The target is a thioesterase from Malikia spinosa, a member of a class of enzymes that hydrolyse thioester bonds. Its binding site lies along an exposed beta strand and takes in neighbouring strands and loops, including the segment near the N-terminus.

Target sequence: MPRLQFQPAARYAFATEMPIEPGQINEGGHLDNVQLLALVSVARTRFFTWLGYSVLDVAGHAFFVADQAVQYRSEGQPGEVLRIEMTPADLNPKGFDLMFRVSAAQSGREVALGKIGLVCVDMVSRKPSPMPEAFSQRLCAD

The starting design, a 94-residue minibinder: MEEIYELDENARFRVFELENGDVLFRLLMEEDDDDDDDDRVIYEFPFGLFFDDDEEAERRLRKLEEEAGDHEALRRFVRIIRRFIELFRRRRRR

Co-folded model of the target and the binder:
Amino acid sequence: MPRLQFQPAARYAFATEMPIEPGQINEGGHLDNVQLLALVSVARTRFFTWLGYSVLDVAGHAFFVADQAVQYRSEGQPGEVLRIEMTPADLNPKGFDLMFRVSAAQSGREVALGKIGLVCVDMVSRKPSPMPEAFSQRLCAD
Amino acid sequence: MEEIYELDENARFRVFELENGDVLFRLLMEEDDDDDDDDRVIYEFPFGLFFDDDEEAERRLRKLEEEAGDHEALRRFVRIIRRFIELFRRRRRR
Repeated sequence: MPRLQFQPAARYAFATEMPIEPGQINEGGHLDNVQLLALVSVARTRFFTWLGYSVLDVAGHAFFVADQAVQYRSEGQPGEVLRIEMTPADLNPKGFDLMFRVSAAQSGREVALGKIGLVCVDMVSRKPSPMPEAFSQRLCAD
Repeated sequence: MEEIYELDENARFRVFELENGDVLFRLLMEEDDDDDDDDRVIYEFPFGLFFDDDEEAERRLRKLEEEAGDHEALRRFVRIIRRFIELFRRRRRR
């Protein structure tokens, strides 16, 4: 089996749109893979804000990227607006996965699929810790 | 500092030392073909060593193992991470 194929989530609870900026285009004329992940990072911040929180302050806790996986399906092109959809999944006491799908908003063309593994960290102890209960309930509300 | 290990013809494993002394494990899998088909897959595992939580690191690795199924490069990636974590913990326990 030469390739691993990612499967999209059944649905995504959150969506945001961000234009590709000229400075994010690599020398090959398309969106740089690192810049794509930077845009996903911004979308993650917006996701936390949409929940009513900040990625760095959830009742004295912060969420750090514990792992991530991305399958690039096509190149983002100059002038495109990216639609980035996100939904929580695989909740456990100390974290969750944030599933994402990136598409070209104008055409619907799939650009990338992936997930960001997030670990809740108590900022006093600086160690992974159980997620605050209210936050866990908020993740499950949608 | 970066070290590169090739797992097979379509998979590369990199280990990066971060400024805080923690380690990033990265697996890049891509097919070398001329069709401009860019089905690259990248796995990153940066956090397992930062926080000294054996149970959380193991849980995340088991999850990655389950997702890998029979995909040999990804299974080897998990095994290499486990070895690094074990060595790190031995040094810490001394």

At the outset, the binder's fourth strand pairs with the target strand running from Gln68 to Tyr72, while its first helix lies across the adjoining surface. All structures and binding outcomes here are computed, and none has been tested by experiment.

## Trial 1: E44Y

The binder's Glu44, in the fourth strand, hydrogen-bonds to the target's Gln68, including a backbone-to-backbone link. What happens when it becomes tyrosine?

Predicted binding is about the same. Tyr44 keeps the backbone link, gives up the other hydrogen bond and rests against the target's Leu37. The new packing may offset the lost polar contact. Glu44 stays.

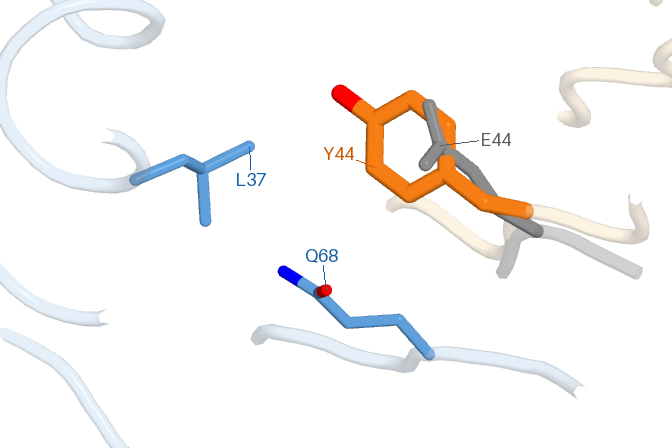
E44Y beside the target's Leu37 and Gln68, with the old side chain gray, the new one orange and target residues blue. Dashes in these pictures mark polar contacts in a single prediction; only those that persist from model to model count as bonds in the text.

## Trial 2: D36G

Asp36 sits in an acidic binder loop and has no lasting contact with the target. Does trimming it to glycine matter?

The modelled interface is essentially unchanged. Gly36 does not engage the target either, so the lost charge and added flexibility probably fall outside the interface. The swap is not kept.

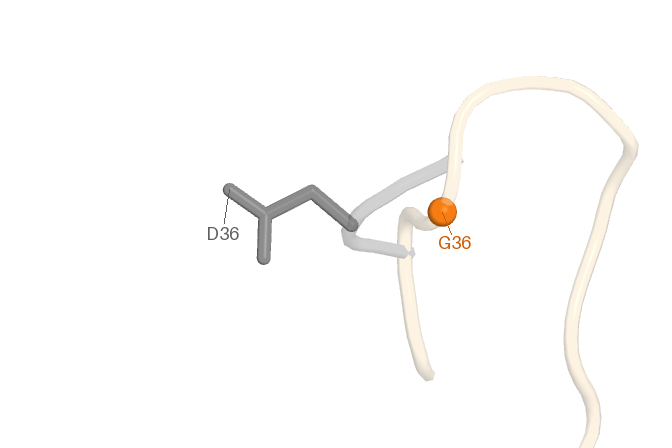
D36G, with no target residue near enough to be drawn.

## Trial 3: E56K

Glu56, in the binder's first helix, lies against the target's Val119. How does lysine, with the opposite charge, fare here?

The variant is a far poorer predicted binder, and the model cannot place it reliably on the target. One possible cause is repulsion from the target's nearby Lys94 and the binder's own Arg59 and Arg60. Glu56 is retained.

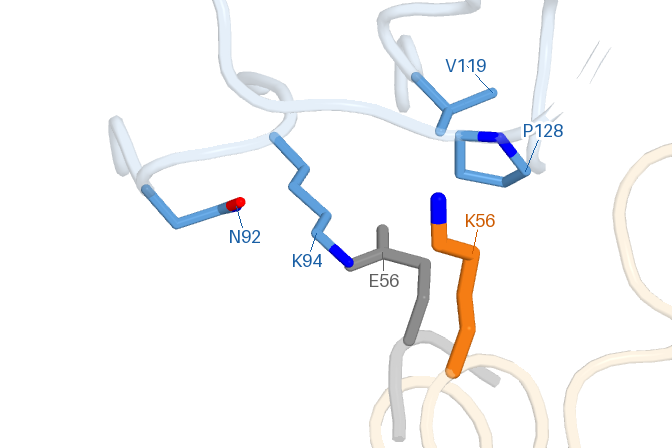
E56K with the target's Asn92, Lys94, Val119 and Pro128.

## Trial 4: D38E

The binder's loop residue Asp38 lies close to a like charge, the target's Glu75. What does a longer acidic side chain do?

It makes little difference to the modelled interaction. Glu38 no longer stays near Glu75, but it finds no steady partner. The original repulsion was perhaps too mild to matter, and the starting design remains the best design so far.

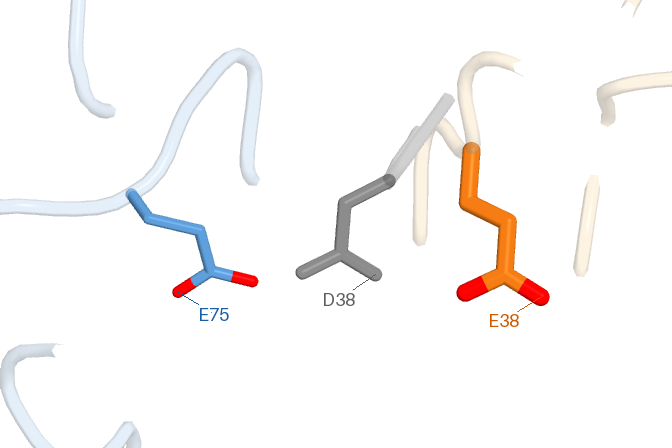
D38E and the target's Glu75.

## Trial 5: E56R

Arginine offers a broad, flat charged group that can stack against other side chains. Can it take over from the binder's Glu56 against the target's Val119?

The modelled interface deteriorates sharply, leaving no dependable binding pose. Lysine and arginine give the same result, which suggests that their shared positive charge is unwelcome in this part of the helix. The swap is dropped.

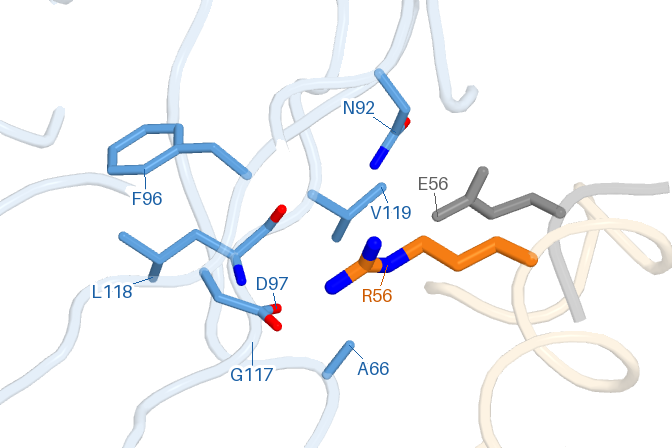
E56R among target residues including Ala66, Asn92, Asp97 and Val119.

## Trial 6: K63N

Lys63, further along the binder's first helix, forms salt bridges with the target's Asp90 and Asp97, but also sits near the positive Lys115. What follows from a neutral asparagine?

This variant is predicted to bind more weakly, and its placement is uncertain. Asparagine is short and uncharged, so it probably sacrifices more attraction to the aspartates than it saves in repulsion. Lys63 stays.

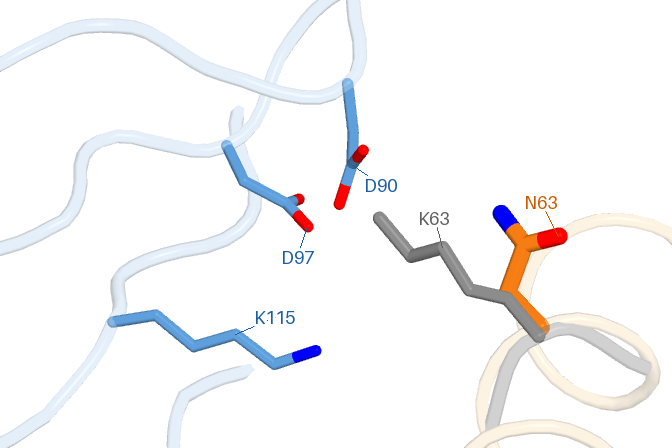
K63N with the target's Asp90, Asp97 and Lys115.

## Trial 7: E31Q

Glu31, in the binder's third strand, packs against the target's Arg3 and forms a salt bridge with it. What is the effect of glutamine, similar in shape but uncharged?

The modelled interaction gets much stronger. Gln31 loses the salt bridge but still lies against Arg3, and now also packs on the target's Leu4 and hydrogen-bonds to its backbone. An amide can donate a hydrogen bond where a carboxylate cannot, which may help secure the target's N-terminal segment.

Other binder residues gain contacts too: Asp39 hydrogen-bonds to Gln71, Val41 meets Leu4, and His71 bonds to the backbone of Pro2. The binder's Asp38 no longer sits near Glu75. E31Q is carried forward in the best design so far.

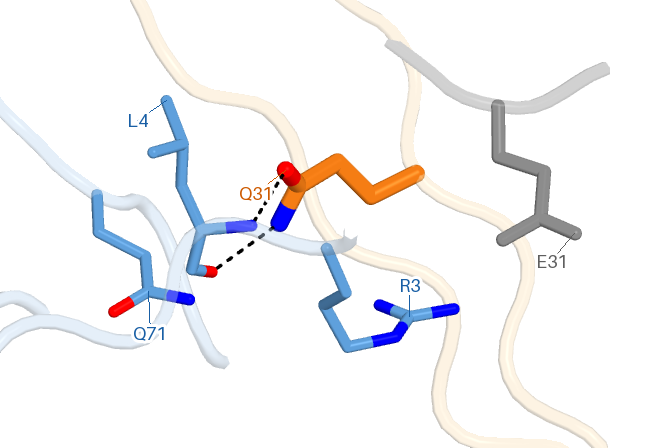
E31Q with the target's Arg3, Leu4 and Gln71.

## Trial 8: D39R

The binder's loop residue Asp39 forms a salt bridge with the target's Arg3, and both touches and hydrogen-bonds to Gln71. How does the interface respond to arginine?

Predicted binding weakens. Arg39 only grazes the target's Tyr72, while the binder's Gln31 stops packing on Arg3 and Val41 leaves Leu4. A positive charge in place of Arg3's acidic partner likely unsettles the N-terminal segment. Asp39 is kept.

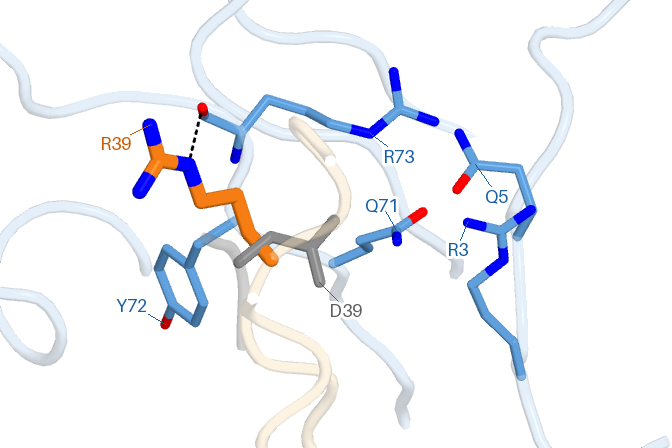
D39R with the target's Arg3, Gln5, Gln71, Tyr72 and Arg73.

## Trial 9: E56Y

The binder's Glu56 still rests on the target's Val119. What does an uncharged aromatic side chain do there?

The variant is about as good a predicted binder as the best design so far. Tyr56 packs on the target's Ala66, Lys94 and Val119. Elsewhere, the binder's Phe45 gains contact with Asp67, but Arg60 stops packing on Ala66. The ring seems to trade contacts with its neighbour for no net benefit, and the swap is not adopted.

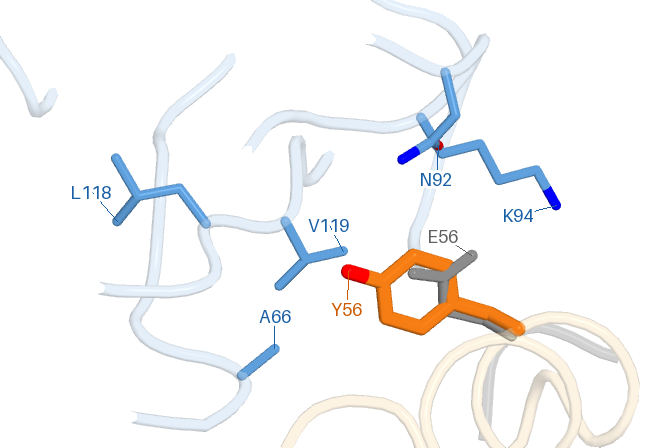
E56Y with target residues including Ala66, Lys94 and Val119.

## Trial 10: K63Y

The binder's Lys63 bridges the target's Asp90 and Asp97, close to Lys115. Can tyrosine, with its ring and hydroxyl, fill that role?

The modelled interaction gets much weaker, and no reliable pose emerges. Tyrosine can donate a hydrogen bond, but like asparagine it presumably lacks the charge that this acidic pair favors. The swap is discarded.

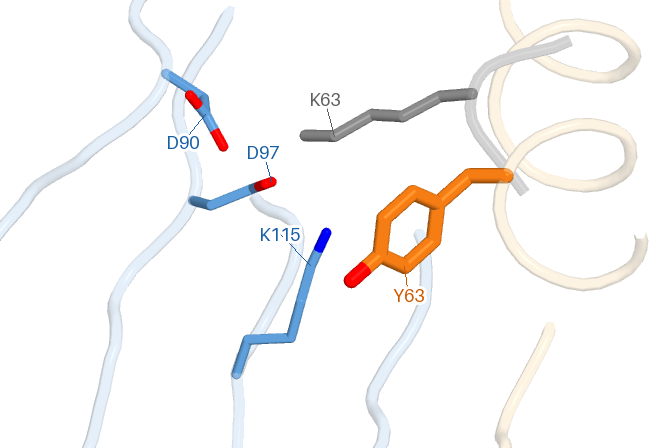
K63Y beside the target's Asp90, Asp97 and Lys115.

## Trial 11: Y43R

Tyr43, in the binder's fourth strand, packs against the target's Phe6 and Ala69. What happens with arginine in its place?

The modelled interface deteriorates badly, and the binder's position becomes uncertain. Phe6 and Ala69 form a nonpolar patch, which probably suits an aromatic ring much better than a charged group that needs water or an acidic partner. Tyr43 remains.

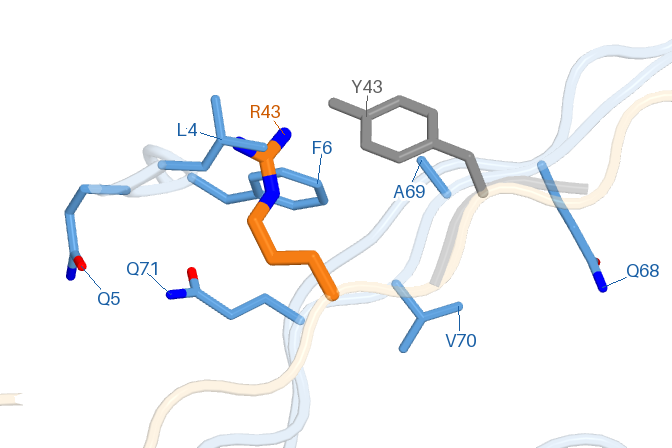
Y43R laid onto the earlier design's pose, with target residues including Leu4, Phe6, Ala69 and Gln71.

## Trial 12: R60I

Arg60, in the binder's first helix, forms salt bridges with the target's Asp67 and Asp97, hydrogen-bonds to the backbone of Leu118, and packs on Ala66 and Gly117. How does a compact, nonpolar isoleucine compare?

It is predicted to bind far more weakly. Ile60 makes only glancing contact with Ala66, Asp67 and Val119. Farther away, the binder's His71 loses its hold on Pro2, and Asp38 is again near Glu75. Isoleucine likely has neither the reach nor the charge to replace the arginine's network, so Arg60 stays.

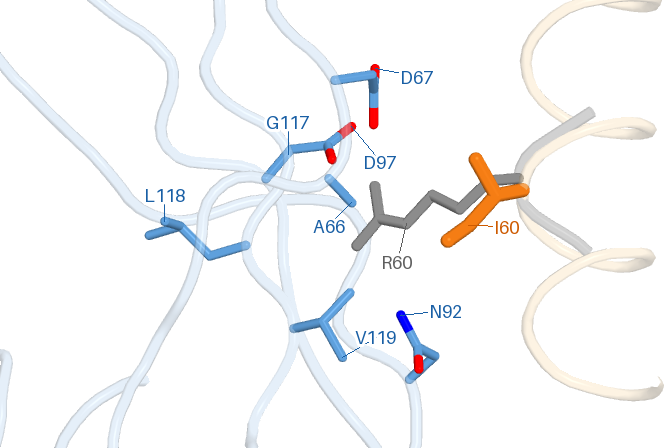
R60I among target residues including Ala66, Asp67, Asp97 and Val119.

## Trial 13: K63L

Leucine sits comfortably in helices and resembles the nonpolar stem of lysine. What does it do in place of the binder's Lys63, which pairs with the target's Asp90 and Asp97 near Lys115?

The result is a much poorer predicted binder with no settled pose. Polar, aromatic and aliphatic replacements have now all lost ground, pointing to the positive charge as the feature that matters. Lys63 is retained.

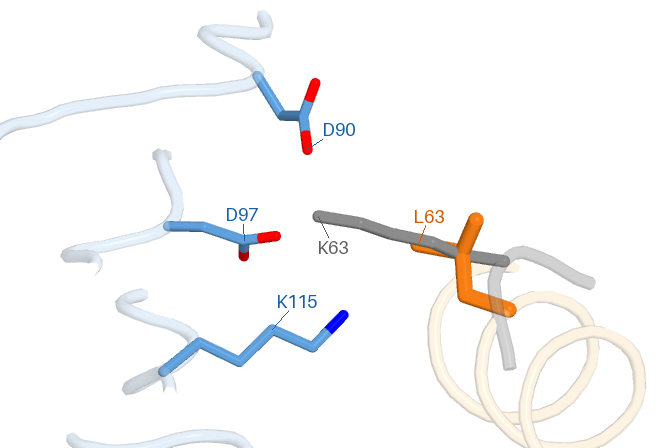
K63L with the target's Asp90, Asp97 and Lys115.

## Trial 14: L49F

Leu49, toward the end of the binder's fourth strand, makes no consistent contact with the target. Does the larger phenylalanine change anything?

The modelled interaction holds roughly level. Phe49 just brushes the target's Arg126, apparently too lightly to contribute. The swap is left out.

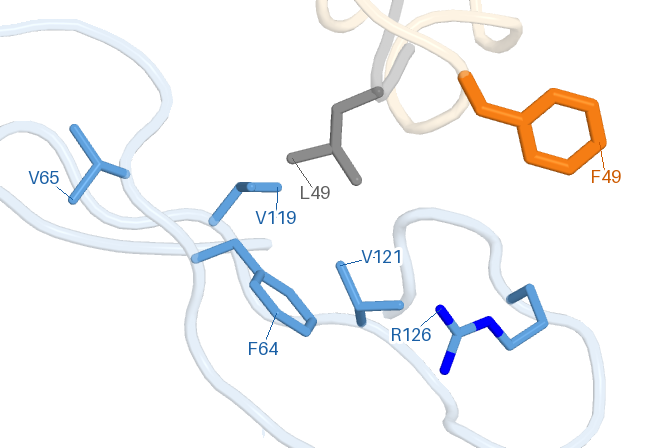
L49F with the target's Phe64, Val65, Val119, Val121 and Arg126.

## Trial 15: E44L

The binder's Glu44 still holds the target's Gln68 through a backbone pairing and a further hydrogen bond. How does leucine fare?

The modelled interface deteriorates. Leu44 keeps the backbone pairing and packs on Gln68, but the other hydrogen bond is gone. The binder's Asp38 also presses against the like-charged Glu75, and His71 stops packing on Pro2. Unlike tyrosine, leucine does not reach the target's Leu37, so it may have too little to offer in exchange. Glu44 is kept.

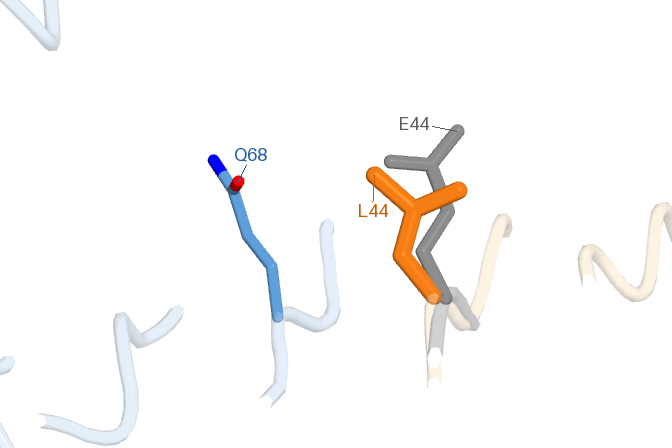
E44L and the target's Gln68.

## Trial 16: R60E

The binder's Arg60 pairs with the target's Asp67 and Asp97 and contacts Ala66, Gly117 and Leu118. What comes of reversing its charge?

Predicted binding falls steeply, and the model finds no trustworthy arrangement. Glutamate would forfeit both salt bridges and face two like charges. Together with the isoleucine result, this suggests a need for a long, positive side chain. The swap is dropped.

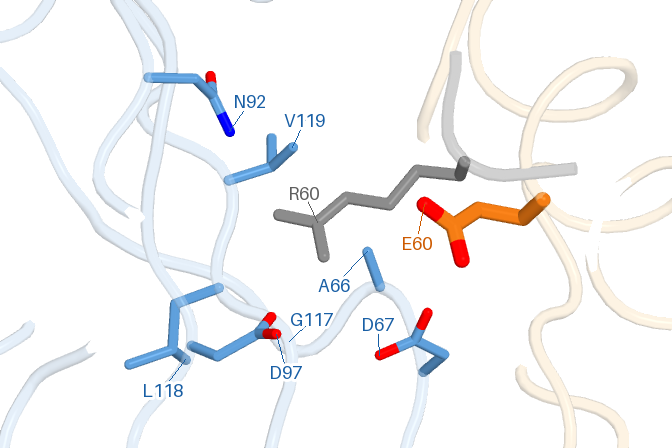
R60E among target residues including Asp67, Asp97 and Leu118.

## Trial 17: E67Q

Glu67, late in the binder's first helix, forms a salt bridge with the target's Lys115. What does the neutral amide of glutamine do here?

The modelled interaction gets weaker. Gln67 hydrogen-bonds to Lys115, and the binder's Arg40 gains packing on Tyr72. Glutamine seems to keep the same partner on less favorable terms, without finding a new one. It is not carried forward.

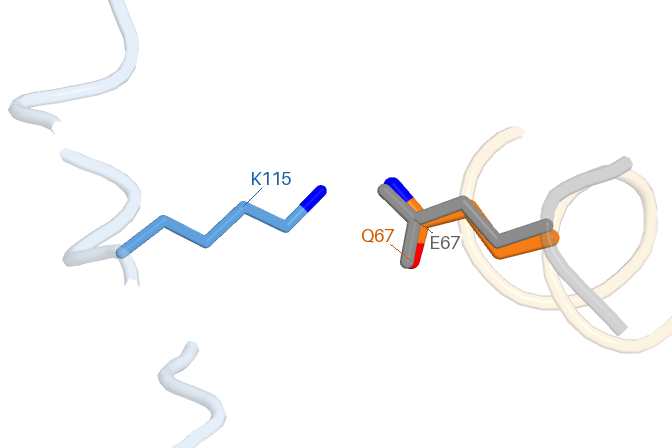
E67Q and the target's Lys115.

## Trial 18: E67I

Isoleucine has a branched side chain that cannot form hydrogen bonds. What happens when it replaces the binder's Glu67, the salt-bridge partner of the target's Lys115?

The variant is predicted to bind much more tightly. Ile67 packs on the target's Phe6, and the binder shifts its pose. Its Ile42 now pairs backbone to backbone with Tyr72, and Tyr43 hydrogen-bonds to Gln71 and the backbone of Leu4. The binder's Asp39 gives up its bonds to Arg3 and Gln71, and Met29 loses contact with Leu4.

Since glutamine also removes the charge, neutrality alone cannot explain the gain. More likely, nonpolar contact with Phe6 favors a different alignment of the paired strands. E67I joins E31Q in the best design so far.

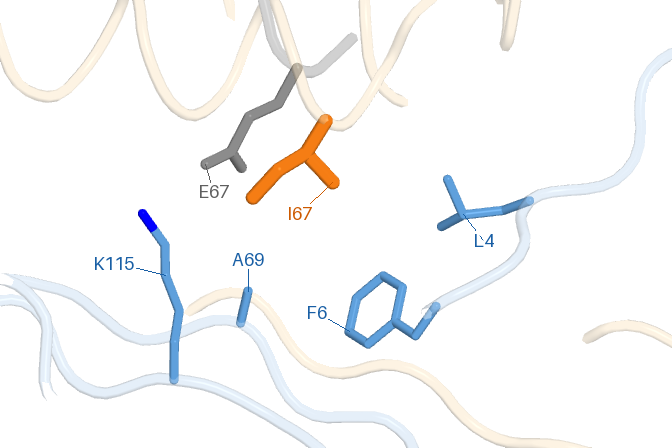
E67I with the target's Leu4, Phe6, Ala69 and Lys115.

## Trial 19: E56Y

In the shifted pose, the binder's Glu56 continues to lie against the target's Val119. How does tyrosine behave now that Ile67 is present?

The modelled interface deteriorates greatly. Tyr56 again packs on Ala66, Lys94 and Val119, but the pose moves. The binder's Arg40 takes back the pairing with Tyr72 from Ile42, and Tyr43 loses its hydrogen bonds to Leu4 and Gln71. Asp39 returns to Arg3, and Asp38 to the vicinity of Glu75.

The ring may fit only the earlier alignment, which would explain why it was harmless before and costly now. Glu56 stays.

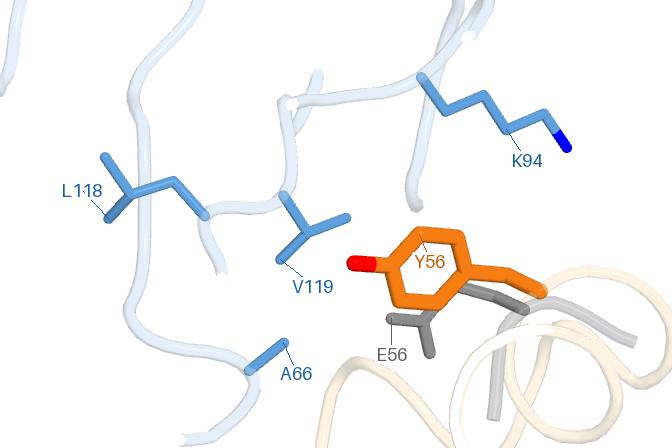
E56Y with the target's Ala66, Lys94, Leu118 and Val119.

## The resulting design

The best design overall is E31Q/E67I, a far better predicted binder than the start, with a confidently modelled interface.

Its sequence: MEEIYELDENARFRVFELENGDVLFRLLMEQDDDDDDDDRVIYEFPFGLFFDDDEEAERRLRKLEEIAGDHEALRRFVRIIRRFIELFRRRRRR

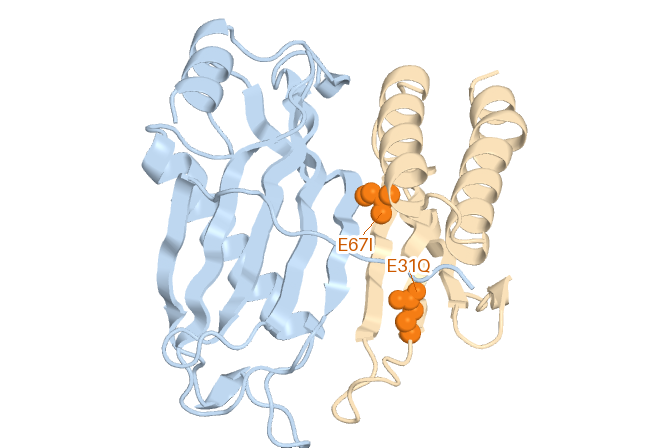
The whole final complex, with the target pale blue, the binder pale orange and the side chains that differ from the start as orange spheres.

## What this target wants from a binder

The predictions favor an extended strand pairing. The binder's Ile42, Glu44, Pro46 and Gly48 make backbone hydrogen bonds with the target's Tyr72, Val70, Gln68 and Ala66, respectively, an alignment two residues along from the starting one.

Beside that strand, they favor nonpolar cover for the target's Leu4, Phe6 and Ala69. This comes from aromatic rings at binder positions 43 and 45 and an isoleucine at 67, helped by His71 and Leu74. A neutral amide at 31 suits the backbone of Leu4. At the other end, the binder's Phe51 covers Val119, Val121 and Pro128, though no swap tests its contribution.

Along the helix, the models favor long, positive side chains: Arg60 for the target's Asp67, and Lys63 for Asp90. Glutamate is the safest residue seen at binder position 56.

The predictions argue against removing the positive charge at 60 or 63, introducing one at 43 or 56, or placing tyrosine at 56 alongside Ile67. In the earlier pose, Arg39, Leu44 and Gln67 also cost predicted binding, while the swaps at 36, 38 and 49 change little. Because the strands can realign, a swap tolerated in one modelled pose needs checking again in another.